# Shaping an antibody interface against TOM20

The starting design is an antibody Fv whose heavy chain (HC) and light chain (LC) sit across a mostly helical surface of the target, the mitochondrial import receptor subunit TOM20 homolog from Percomorphaceae.

Target sequence: KERAGLAKLPDLKDAEAVQKFFLEEIQLGEELLAQGDYEKGVDHLTNAIAVCGQPQQLLQVLQQTLPPPVFQMLLTKLPSISQQLRVLCLAQGDFDT

Starting design: VH: QVQLQESGPGLVKPSETLSLTCAVSGHSVGSFYMWGWIRQPPGRGLEWIGSINHYTKTTTNPSLKSRATISVDTSKNQFSLKLNSVTAADTAVYYCARQGIVTQKVDYWGQGTLVTVSS VL: DIQLTQSPSFLSASVGDRVTIICRASQGSFNNLAWYQQKPGKAPKLLIYAASVLESGVPSRFSGSGSGTEFTLTISSLQPEDFATYYCQQSDNLIPTFGQGTKVEIK

Modelled complex:
């Protein structure tokens, strides 16, 4: 579950790769949400949040704009990904921004 | 092809209400975007006024919050701006625009309509 | 809200020059900085979003970079059609703000 998401993540010490991954997941997530595919859109947004330096800002926007059941679905996916990514980042050094 | 077109009076008297409508074609105002109004006084920069989505979530420039009302009509595929109690400082070209909720980009703009506030 | 300051406010350059415009934000965000081009009498046109992603149909001589609080728009070889005013834009909680603009004129 979280391993599948982590297996797709870029080298967290490579700032350019992390930024590229973040931007690609943000763009695809927005496009899927615009098409009404909320579940797939949320999957990509959780990937973007997992590498985001300031995820609270993005979460605040999504909470205000997503239908409540969709936002709850997003929240259920975040804690597991964030915990495992935090462990991975500590093993590889600093992960921020 | 997504297109946005402003309509409304080009001349408004001081203290009255400025009203504009944006007609959207090639895309639904019910999709996951914010639909917004941005203005530009002659020879000056861009000022965002406010935006709305189809679930009636609105955001409004704090400096204009007491005067600006944005609404959406999904059956007509339109959204609108009302700006109350206008003065000469509200003279500007008014643009309607589509704003990405996640990317925050403003990728489609109307052609703009000049609204002059004058007696 | 995020306040954006562009440098320079005015720029004179020749066709073929490399042009660089800087946008500084008062605080960081989740990297949603965009750049727009505006010619007189026309609506702004999106060039770059998410700091570095080129909008479809925009010539490759335009590029964006930066993160956090400092961002750069670069035109690698200025063309006659690039004389315009350029704006950066970032958002805080669905509240977009624009820089004051940079006017690029022919030398």
């Amino acid at each position: 579950k979280e391993r599948a998401g982590l297996a797709k993540l870029p080298d967290l010490k490579d700032a350019e790769a992390v930024q590229k991954f973040f931007l690609e997941e943000i763009q695809l997530g927005e496009e899927l949400l615009a098409q009404g595919d909320y579940e797939k859109g949320v999957d990509h947004l959780t990937n973007a949040i997992a590498v985001c330096g300031q995820p609270q800002q993005l979460l605040q926007v999504l909470q205000q704009t997503l239908p409540p059941p969709v936002f709850q679905m997003l929240l259920t996916k975040l804690p597991s990904i964030s915990q495992q990514l935090r462990v991975l980042c500590l093993a590889q050094g600093d992960f921020d921004t | 092809q997504v297109q946005l077109q402003e309509s409304g009076p080009g001349l408004v008297k001081p203290s009255e209400t400025l009203s504009l409508t944006c007609a959207v074609s090639g895309h639904s105002v019910g999709s996951f975007y914010m639909w917004g109004w941005i203005r530009q006084p002659p020879g000056r920069g861009l000022e965002w006024i406010g935006s709305i989505n189809h679930y009636t979530k609105t955001t409004t420039n704090p400096s204009l919050k007491s005067r600006a009302t944005i609404s959406v009509d999904t059956s007509k595929n339109q959204f609108s701006l009302k700006l109350n109690s206008v003065t000469a400082a509200d003279t500007a070209v008014y643009y309607c625009a589509r704003q990405g909720i996640v990317t925050q980009k403003v990728d489609y703009w109307g052609q703009g309509t000049l609204v002059t506030v004058s007696s | 809200d995020i306040q954006l300051t562009q440098s320079p406010s005015f720029l004179s350059a020749s066709v073929g020059d490399r042009v660089t415009i800087i946008c500084r934000a008062s605080q960081g965000s989740f990297n949603n900085l965009a750049w727009y081009q505006q010619k007189p009498g026309k609506a702004p046109k999106l060039l770059i979003y998410a700091a570095s992603v080129l909008e479809s149909g925009v010539p490759s001589r335009f590029s964006g970079s930066g993160s956090g609080t400092e961002f750069t728009l670069t035109i690698s070889s200025l063309q006659p059609e690039d004389f315009a005013t350029y704006y950066c834009q970032q958002s805080d909680n669905l509240i977009p703000t624009f820089g004051q603009g940079t006017k690029v004129e022919i030398k």

Numbering runs sequentially along each chain. Binder residues carry HC or LC, and all others belong to the target.

The third HC binding loop hydrogen-bonds to Glu30, while HC Phe32 lies against Leu33, Thr65 and Leu66. LC Phe30 rests on Phe22, Gln57 and Leu58, and LC Leu94 meets Val61 and Thr65. All structures and outcomes here are computed predictions, not measurements.

## 1. LC positions 31 and 94

LC Asn31 grazes Gln19, and LC Leu94 sits against Val61 and Thr65. What do LC p.Asn31Leu and LC p.Leu94Asp do together?

Result: The mutant is expected to be a weaker binder, so the start remains the working design. LC Leu31 reaches Phe22, but LC Asp94 only skims Gln64 and Thr65, and HC Lys57 lets go of Gln64. Replacing a nonpolar contact with a charge may outweigh the gain.

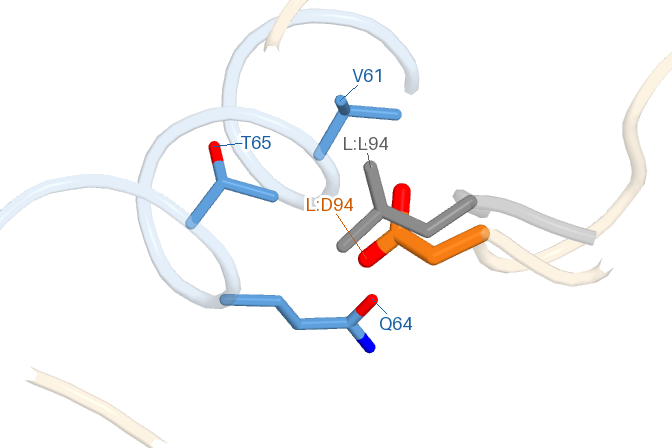
LC p.Leu94Asp is shown with the old side chain gray, the new one orange, and target Val61, Gln64 and Thr65 blue. Here and below, any dashes link polar atoms that lie close in one sampled model; only those that persist from model to model count as bonds in the text.

## 2. HC position 103

HC Thr103 hydrogen-bonds to Glu30 through both backbone and side chain. How does HC p.Thr103His fare?

Result: A weaker binder is expected, and the mutation is dropped. Histidine brushes Phe22, Leu23, Ile26 and Glu30 without keeping those bonds. Threonine's small hydroxyl-bearing side chain probably fits the carboxylate better than a ring does.

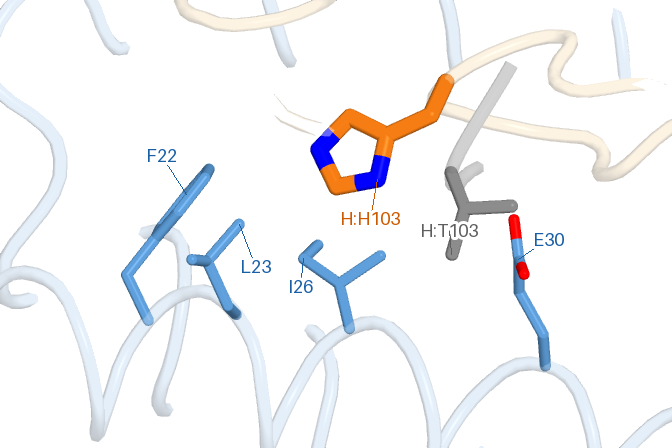
HC p.Thr103His appears with target Phe22, Leu23, Ile26 and Glu30.

## 3. HC position 32 and LC position 28

HC Phe32 covers Leu33, Thr65 and Leu66, while LC Gly28 just reaches Gln57. What follows from HC p.Phe32Lys with LC p.Gly28Ala?

Result: This pair is expected to make a weaker binder and is set aside. HC Lys32 trades the ring's contacts for Tyr38, and LC Ala28 only grazes Gln54 and Gln57. Lysine may suit this largely nonpolar patch poorly, though its effect is not isolated.

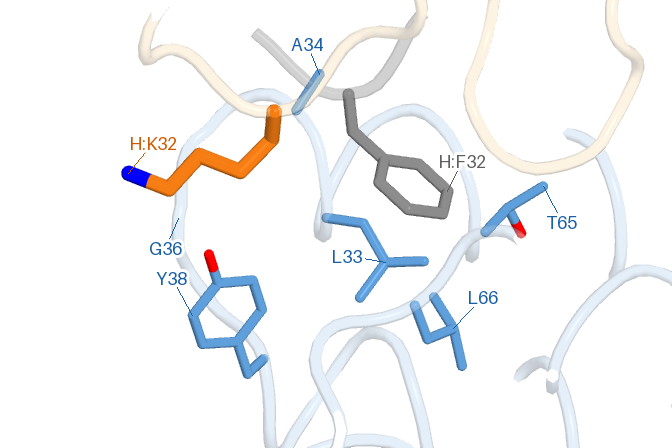
HC p.Phe32Lys is drawn beside target Leu33, Tyr38, Thr65 and Leu66.

## 4. HC position 104 and LC position 92

HC Gln104 lightly touches Val61, and LC Asp92 has no lasting target partner. What happens with HC p.Gln104Leu and LC p.Asp92Leu?

Result: The mutant is expected to be a stronger binder and becomes the working design. LC Leu92 settles against Phe22 and Ile26, while HC Leu104 skims Glu30 and Thr65. The pose shifts, moving HC Phe32 from Thr65 and Leu66 to Tyr38, Pro67 and Val70. Covering the hydrophobic Phe22 and Ile26 is a plausible source of the gain, but either mutation could contribute.

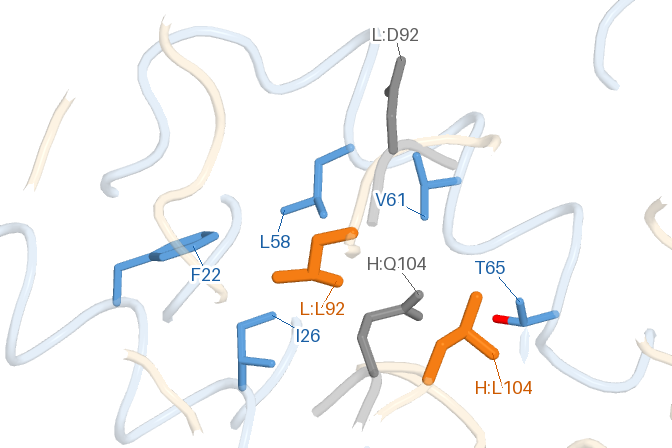
LC p.Asp92Leu and HC p.Gln104Leu are shown near target Phe22, Ile26, Val61 and Thr65, with the old binder laid onto the new pose.

## 5. HC positions 32 and 53, LC positions 31 and 94

HC Phe32 now contacts Leu33, Tyr38, Pro67 and Val70, and HC Asn53 hydrogen-bonds to the Thr65 backbone. LC Asn31 bonds to Gln19, and LC Leu94 meets Val61 and Gln64. What comes of combining HC p.Phe32Leu, HC p.Asn53Thr, LC p.Asn31Leu and LC p.Leu94Gly?

Result: A stronger binder is expected, and all four mutations carry forward. HC Leu32 keeps Leu33, Tyr38 and Pro67, and LC Leu31 covers Phe22 and Ile26. HC Thr53 only grazes Thr65, and LC Gly94 makes no consistent contact. As the pose shifts, HC Tyr55 hydrogen-bonds to the backbone of Thr65 and Leu66, and HC Lys57 to that of Gln64. These bonds and the added nonpolar cover may together explain the gain.

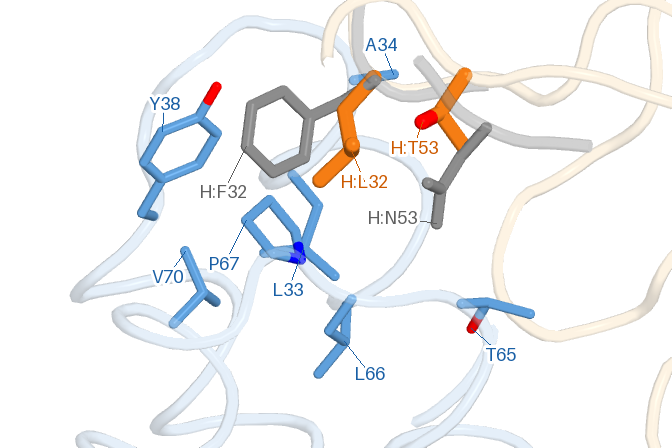
HC p.Phe32Leu and HC p.Asn53Thr appear with target Leu33, Tyr38, Thr65 and Pro67.

## 6. HC positions 33 and 101

HC Tyr33 rests on Ala34. HC Ile101 lies against Thr65 and makes backbone hydrogen bonds to it and Glu30. How do HC p.Tyr33Arg and HC p.Ile101Leu compare?

Result: The mutant is expected to be a weaker binder, so the working design stands. Both new residues keep their predecessors' contacts, which leaves the decline unexplained.

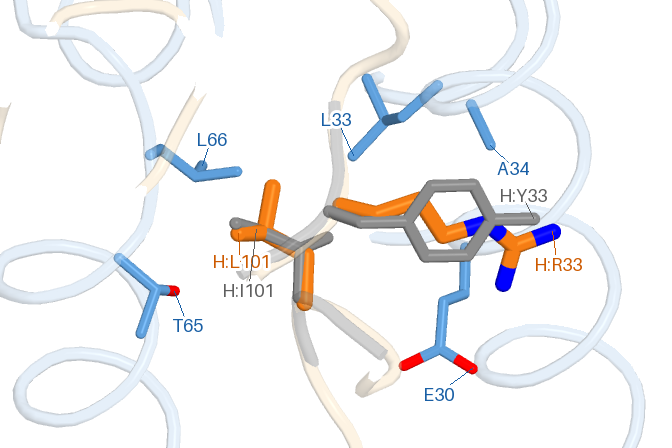
HC p.Ile101Leu and HC p.Tyr33Arg are drawn with target Glu30, Ala34 and Thr65.

## 7. HC positions 31 and 32

HC Ser31 brushes Ala34, and HC Leu32 sits among Leu33, Tyr38 and Pro67. What do HC p.Ser31Arg and HC p.Leu32Tyr bring?

Result: A far weaker binder is expected, and neither is kept. HC Arg31 still only brushes Ala34, while HC Tyr32 adds Ala34 to leucine's contacts. Elsewhere, HC Thr103 loses its side-chain bond to Glu30, and HC Val102 loses Leu45. The extra bulk may unseat the third HC loop.

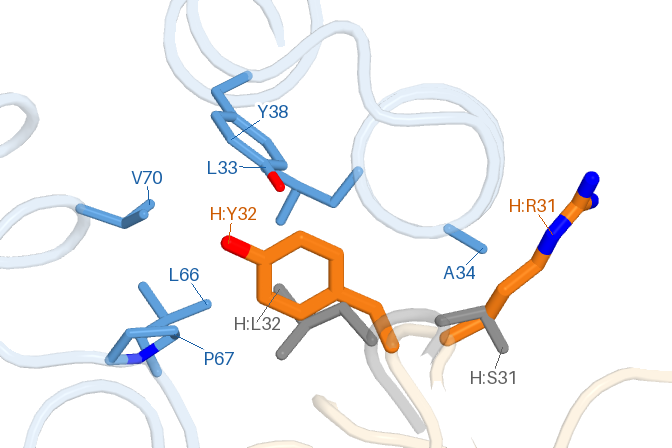
HC p.Leu32Tyr and HC p.Ser31Arg are shown by target Leu33, Ala34, Tyr38 and Pro67.

## 8. LC position 50

LC Ala50 just reaches Leu23. What is the effect of LC p.Ala50Leu?

Result: The mutant is expected to bind about as well, and alanine stays. Leucine contacts Leu23 and Ile26, but LC Phe30 gives up Leu23 and LC Leu31 gives up Ile26. The new side chain seems to take over surface that was already covered.

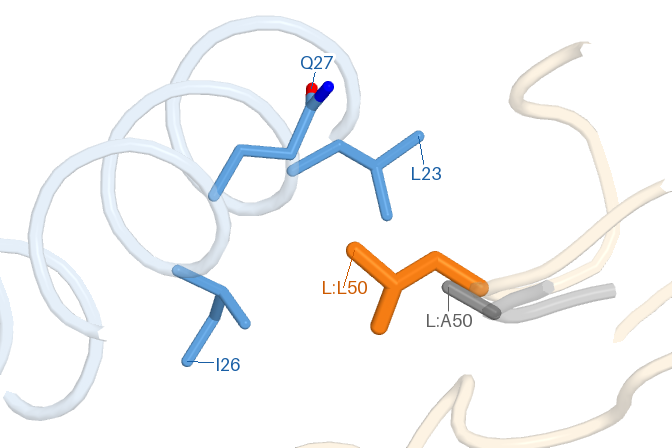
LC p.Ala50Leu appears beside target Leu23, Ile26 and Gln27.

## 9. HC positions 57 and 104, LC positions 31 and 94

HC Lys57 bonds to the Gln64 backbone, and HC Leu104 skims Glu30, Val61 and Thr65. LC Leu31 covers Phe22 and Ile26, while LC Gly94 lacks a regular partner. What happens with HC p.Lys57Arg, HC p.Leu104Gln, LC p.Leu31Ile and LC p.Gly94Leu?

Result: Expected binding is essentially unchanged, and the working design stays. HC Arg57 adds a bond to the Gln63 backbone, and LC Leu94 meets Gln64 and Thr65. LC Ile31 holds only Phe22, and HC Gln104 remains peripheral. Gains and losses may cancel.

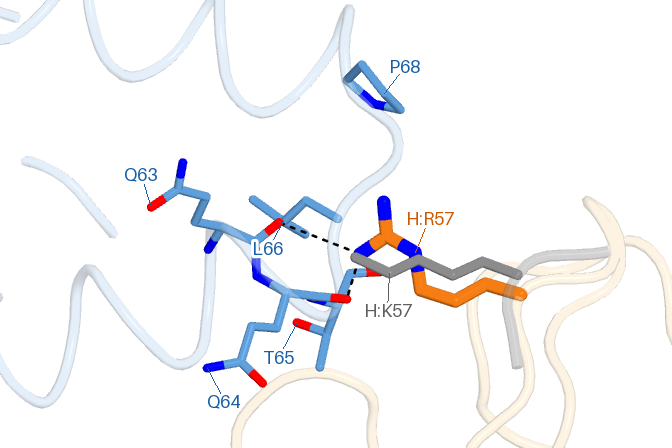
HC p.Lys57Arg is drawn with target Gln63, Gln64 and Thr65.

## 10. LC position 30

LC Phe30 lies against Phe22 and Leu23. What does LC p.Phe30Ser do?

Result: This is expected to be a comparable binder, and phenylalanine is retained. Serine hydrogen-bonds to Asp96 of the target, and LC Ser29 settles against Gln57. Either these contacts compensate or the ring contributes little.

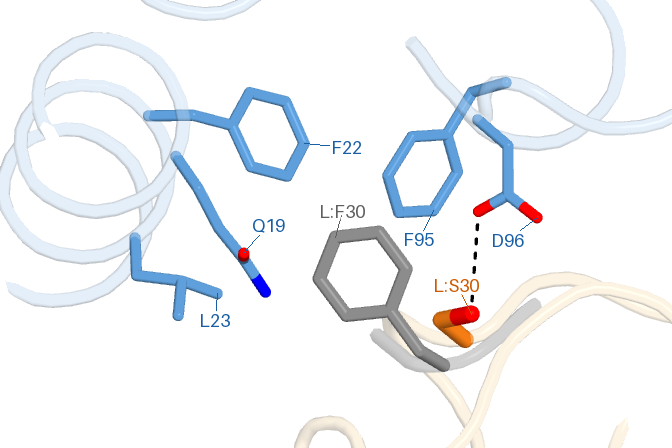
LC p.Phe30Ser is shown with target Phe22, Leu23 and Asp96.

## 11. HC positions 32, 57 and 105, LC position 96

HC Leu32 contacts Leu33, Tyr38 and Pro67, and HC Lys57 bonds to the Gln64 backbone. HC Lys105 grazes Glu30, and LC Pro96 has no stable target contact. How do HC p.Leu32Asp, HC p.Lys57Arg, HC p.Lys105Arg and LC p.Pro96Leu fare?

Result: The combination is expected to be a weaker binder and is discarded. HC Arg105 forms a salt bridge with Glu30, HC Arg57 adds the Gln63 backbone, and LC Leu96 stays unengaged. HC Asp32 bonds to Tyr38 but leaves Leu33 and Pro67. As with lysine earlier, charge at this nonpolar patch is a likely cost.

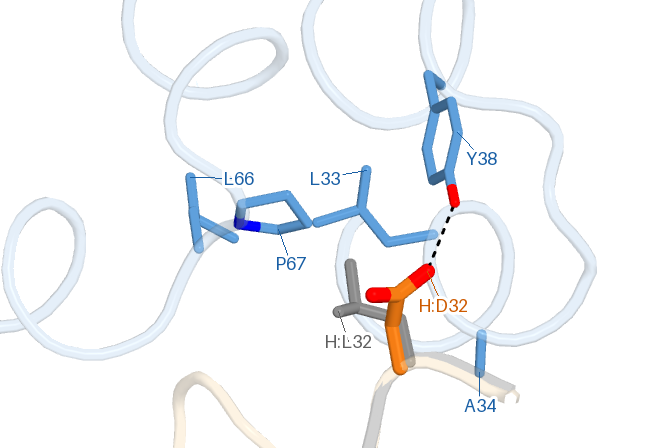
HC p.Leu32Asp appears among target Leu33, Tyr38 and Pro67.

## 12. LC position 29

LC Ser29 hydrogen-bonds through its backbone to Gln57. What follows from LC p.Ser29Glu?

Result: A binder of similar strength is expected, so serine stays. Glutamate merely brushes Gln57, but LC Leu92 now meets that residue and HC Leu104 meets Val61, perhaps offsetting the lost bond.

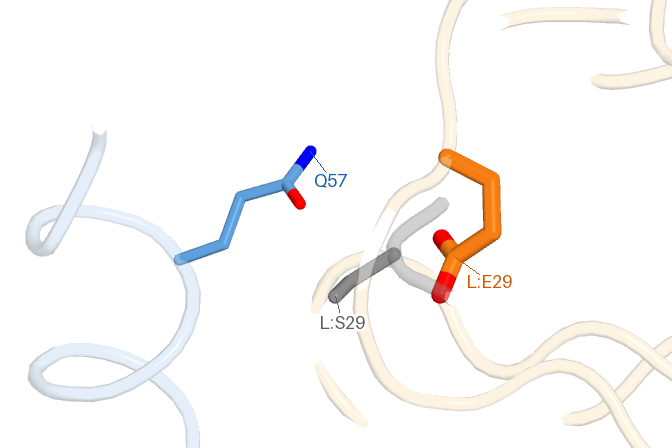
LC p.Ser29Glu is drawn next to target Gln57.

## 13. HC positions 33, 55 and 100, LC position 31

HC Tyr33 rests on Ala34, and HC Tyr55 lies on Pro67 while bonding to the backbone of Thr65 and Leu66. HC Gly100 grazes Glu30, and LC Leu31 covers Phe22 and Ile26. What comes of HC p.Tyr33Arg, HC p.Tyr55Arg, HC p.Gly100Phe and LC p.Leu31His?

Result: The mutant is expected to be a much weaker binder and is dropped. HC Arg33 gains a salt bridge with Glu31 and HC Phe100 leans on Glu30, but HC Arg55 and LC His31 disengage. HC Thr103 also loses its backbone bond to Glu30. Losses across several patches probably add up.

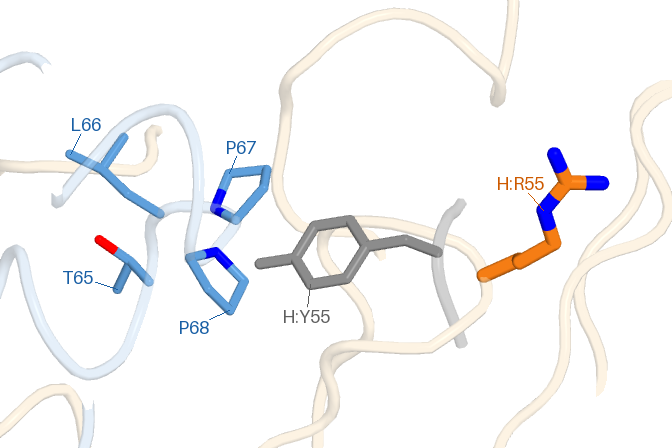
HC p.Tyr55Arg is shown by target Thr65, Leu66, Pro67 and Pro68.

## 14. HC positions 100 and 105, LC positions 29 and 53

HC Gly100 and HC Lys105 both skim Glu30. LC Ser29 bonds to Gln57, and LC Val53 lightly touches Leu23 and Gln27. What do HC p.Gly100Asn, HC p.Lys105Gln, LC p.Ser29Thr and LC p.Val53Asp produce?

Result: A far weaker binder is expected, and the working design stands. The mutant cannot be placed reliably on the target, so its contacts offer no explanation. Losing a flexible loop glycine or putting charge near Leu23 are only possibilities.

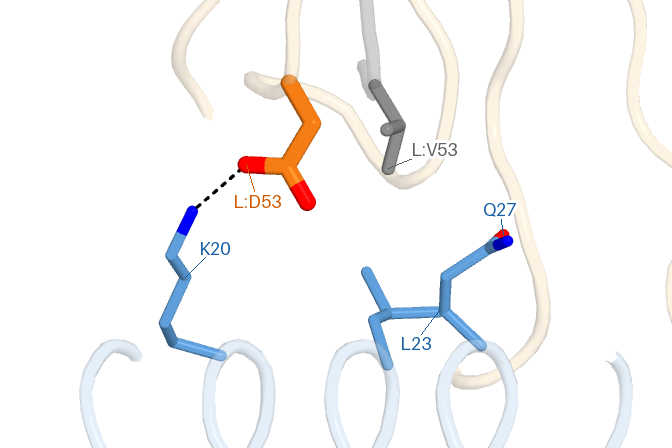
LC p.Val53Asp appears with target Lys20, Leu23 and Gln27.

## 15. HC position 101

HC Ile101 sits against Thr65, with backbone hydrogen bonds to Glu30 and Thr65. How does HC p.Ile101Val fare?

Result: This mutant is expected to be a stronger binder and becomes the working design. Valine keeps those contacts and adds Leu66, which HC Tyr55 now also rests against, while HC Leu104 meets Val61. The shorter branched side chain may let the loop seat more closely.

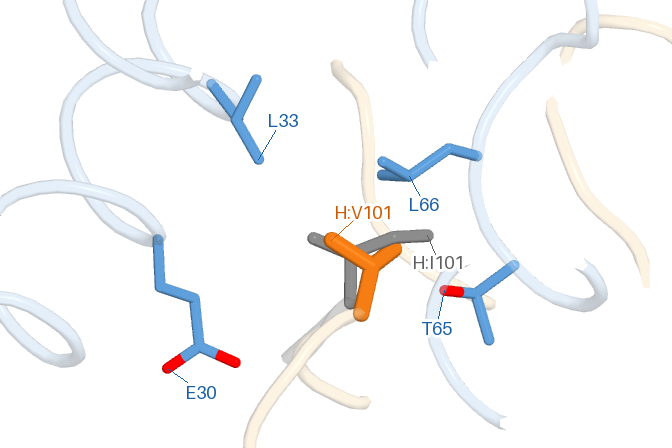
HC p.Ile101Val is drawn with target Glu30, Leu33, Thr65 and Leu66.

## The best design

Mutant 15 is the best overall. It has a confidently predicted interface and is expected to be a far stronger binder than the start. Its HC carries p.Phe32Leu, p.Asn53Thr, p.Ile101Val and p.Gln104Leu, and its LC carries p.Asn31Leu, p.Asp92Leu and p.Leu94Gly.

Final design: VH: QVQLQESGPGLVKPSETLSLTCAVSGHSVGSLYMWGWIRQPPGRGLEWIGSITHYTKTTTNPSLKSRATISVDTSKNQFSLKLNSVTAADTAVYYCARQGVVTLKVDYWGQGTLVTVSS VL: DIQLTQSPSFLSASVGDRVTIICRASQGSFLNLAWYQQKPGKAPKLLIYAASVLESGVPSRFSGSGSGTEFTLTISSLQPEDFATYYCQQSLNGIPTFGQGTKVEIK

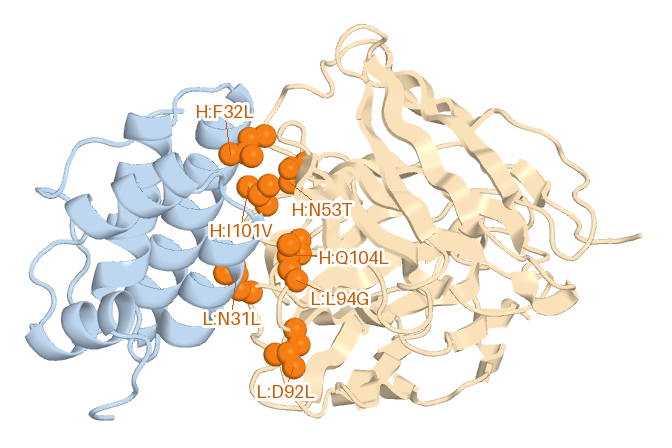
The final complex shows the target in pale blue and the binder in pale orange, with side chains that differ from the start as orange spheres.

## What this target wants

At the centre, the predictions favor a compact loop of HC Val101, HC Val102 and HC Thr103, offering backbone hydrogen bonds and a hydroxyl to Glu30. HC Val102 also reaches the nonpolar Ile26, Leu45 and Leu62. Single mutations support valine over isoleucine at HC 101 and threonine over histidine at HC 103.

On either side, they favor aliphatic cover: leucine at HC 32 for Leu33, Tyr38 and Pro67, and leucine at LC 31 for Phe22 and Ile26, a patch that LC Leu92 also meets when introduced. HC Tyr55 and a long basic residue at HC 57 bond to the target backbone from Gln64 to Leu66. These preferences come from combined mutations and are less certain. LC 29, 30 and 50 each tolerate the single change tried.

The predictions disfavor mutants with charge at HC 32, arginine at HC 33 or 55, or added bulk at HC 100 or 103. Even a new salt bridge does not rescue predicted binding in mutants that give up nonpolar cover or established hydrogen bonds.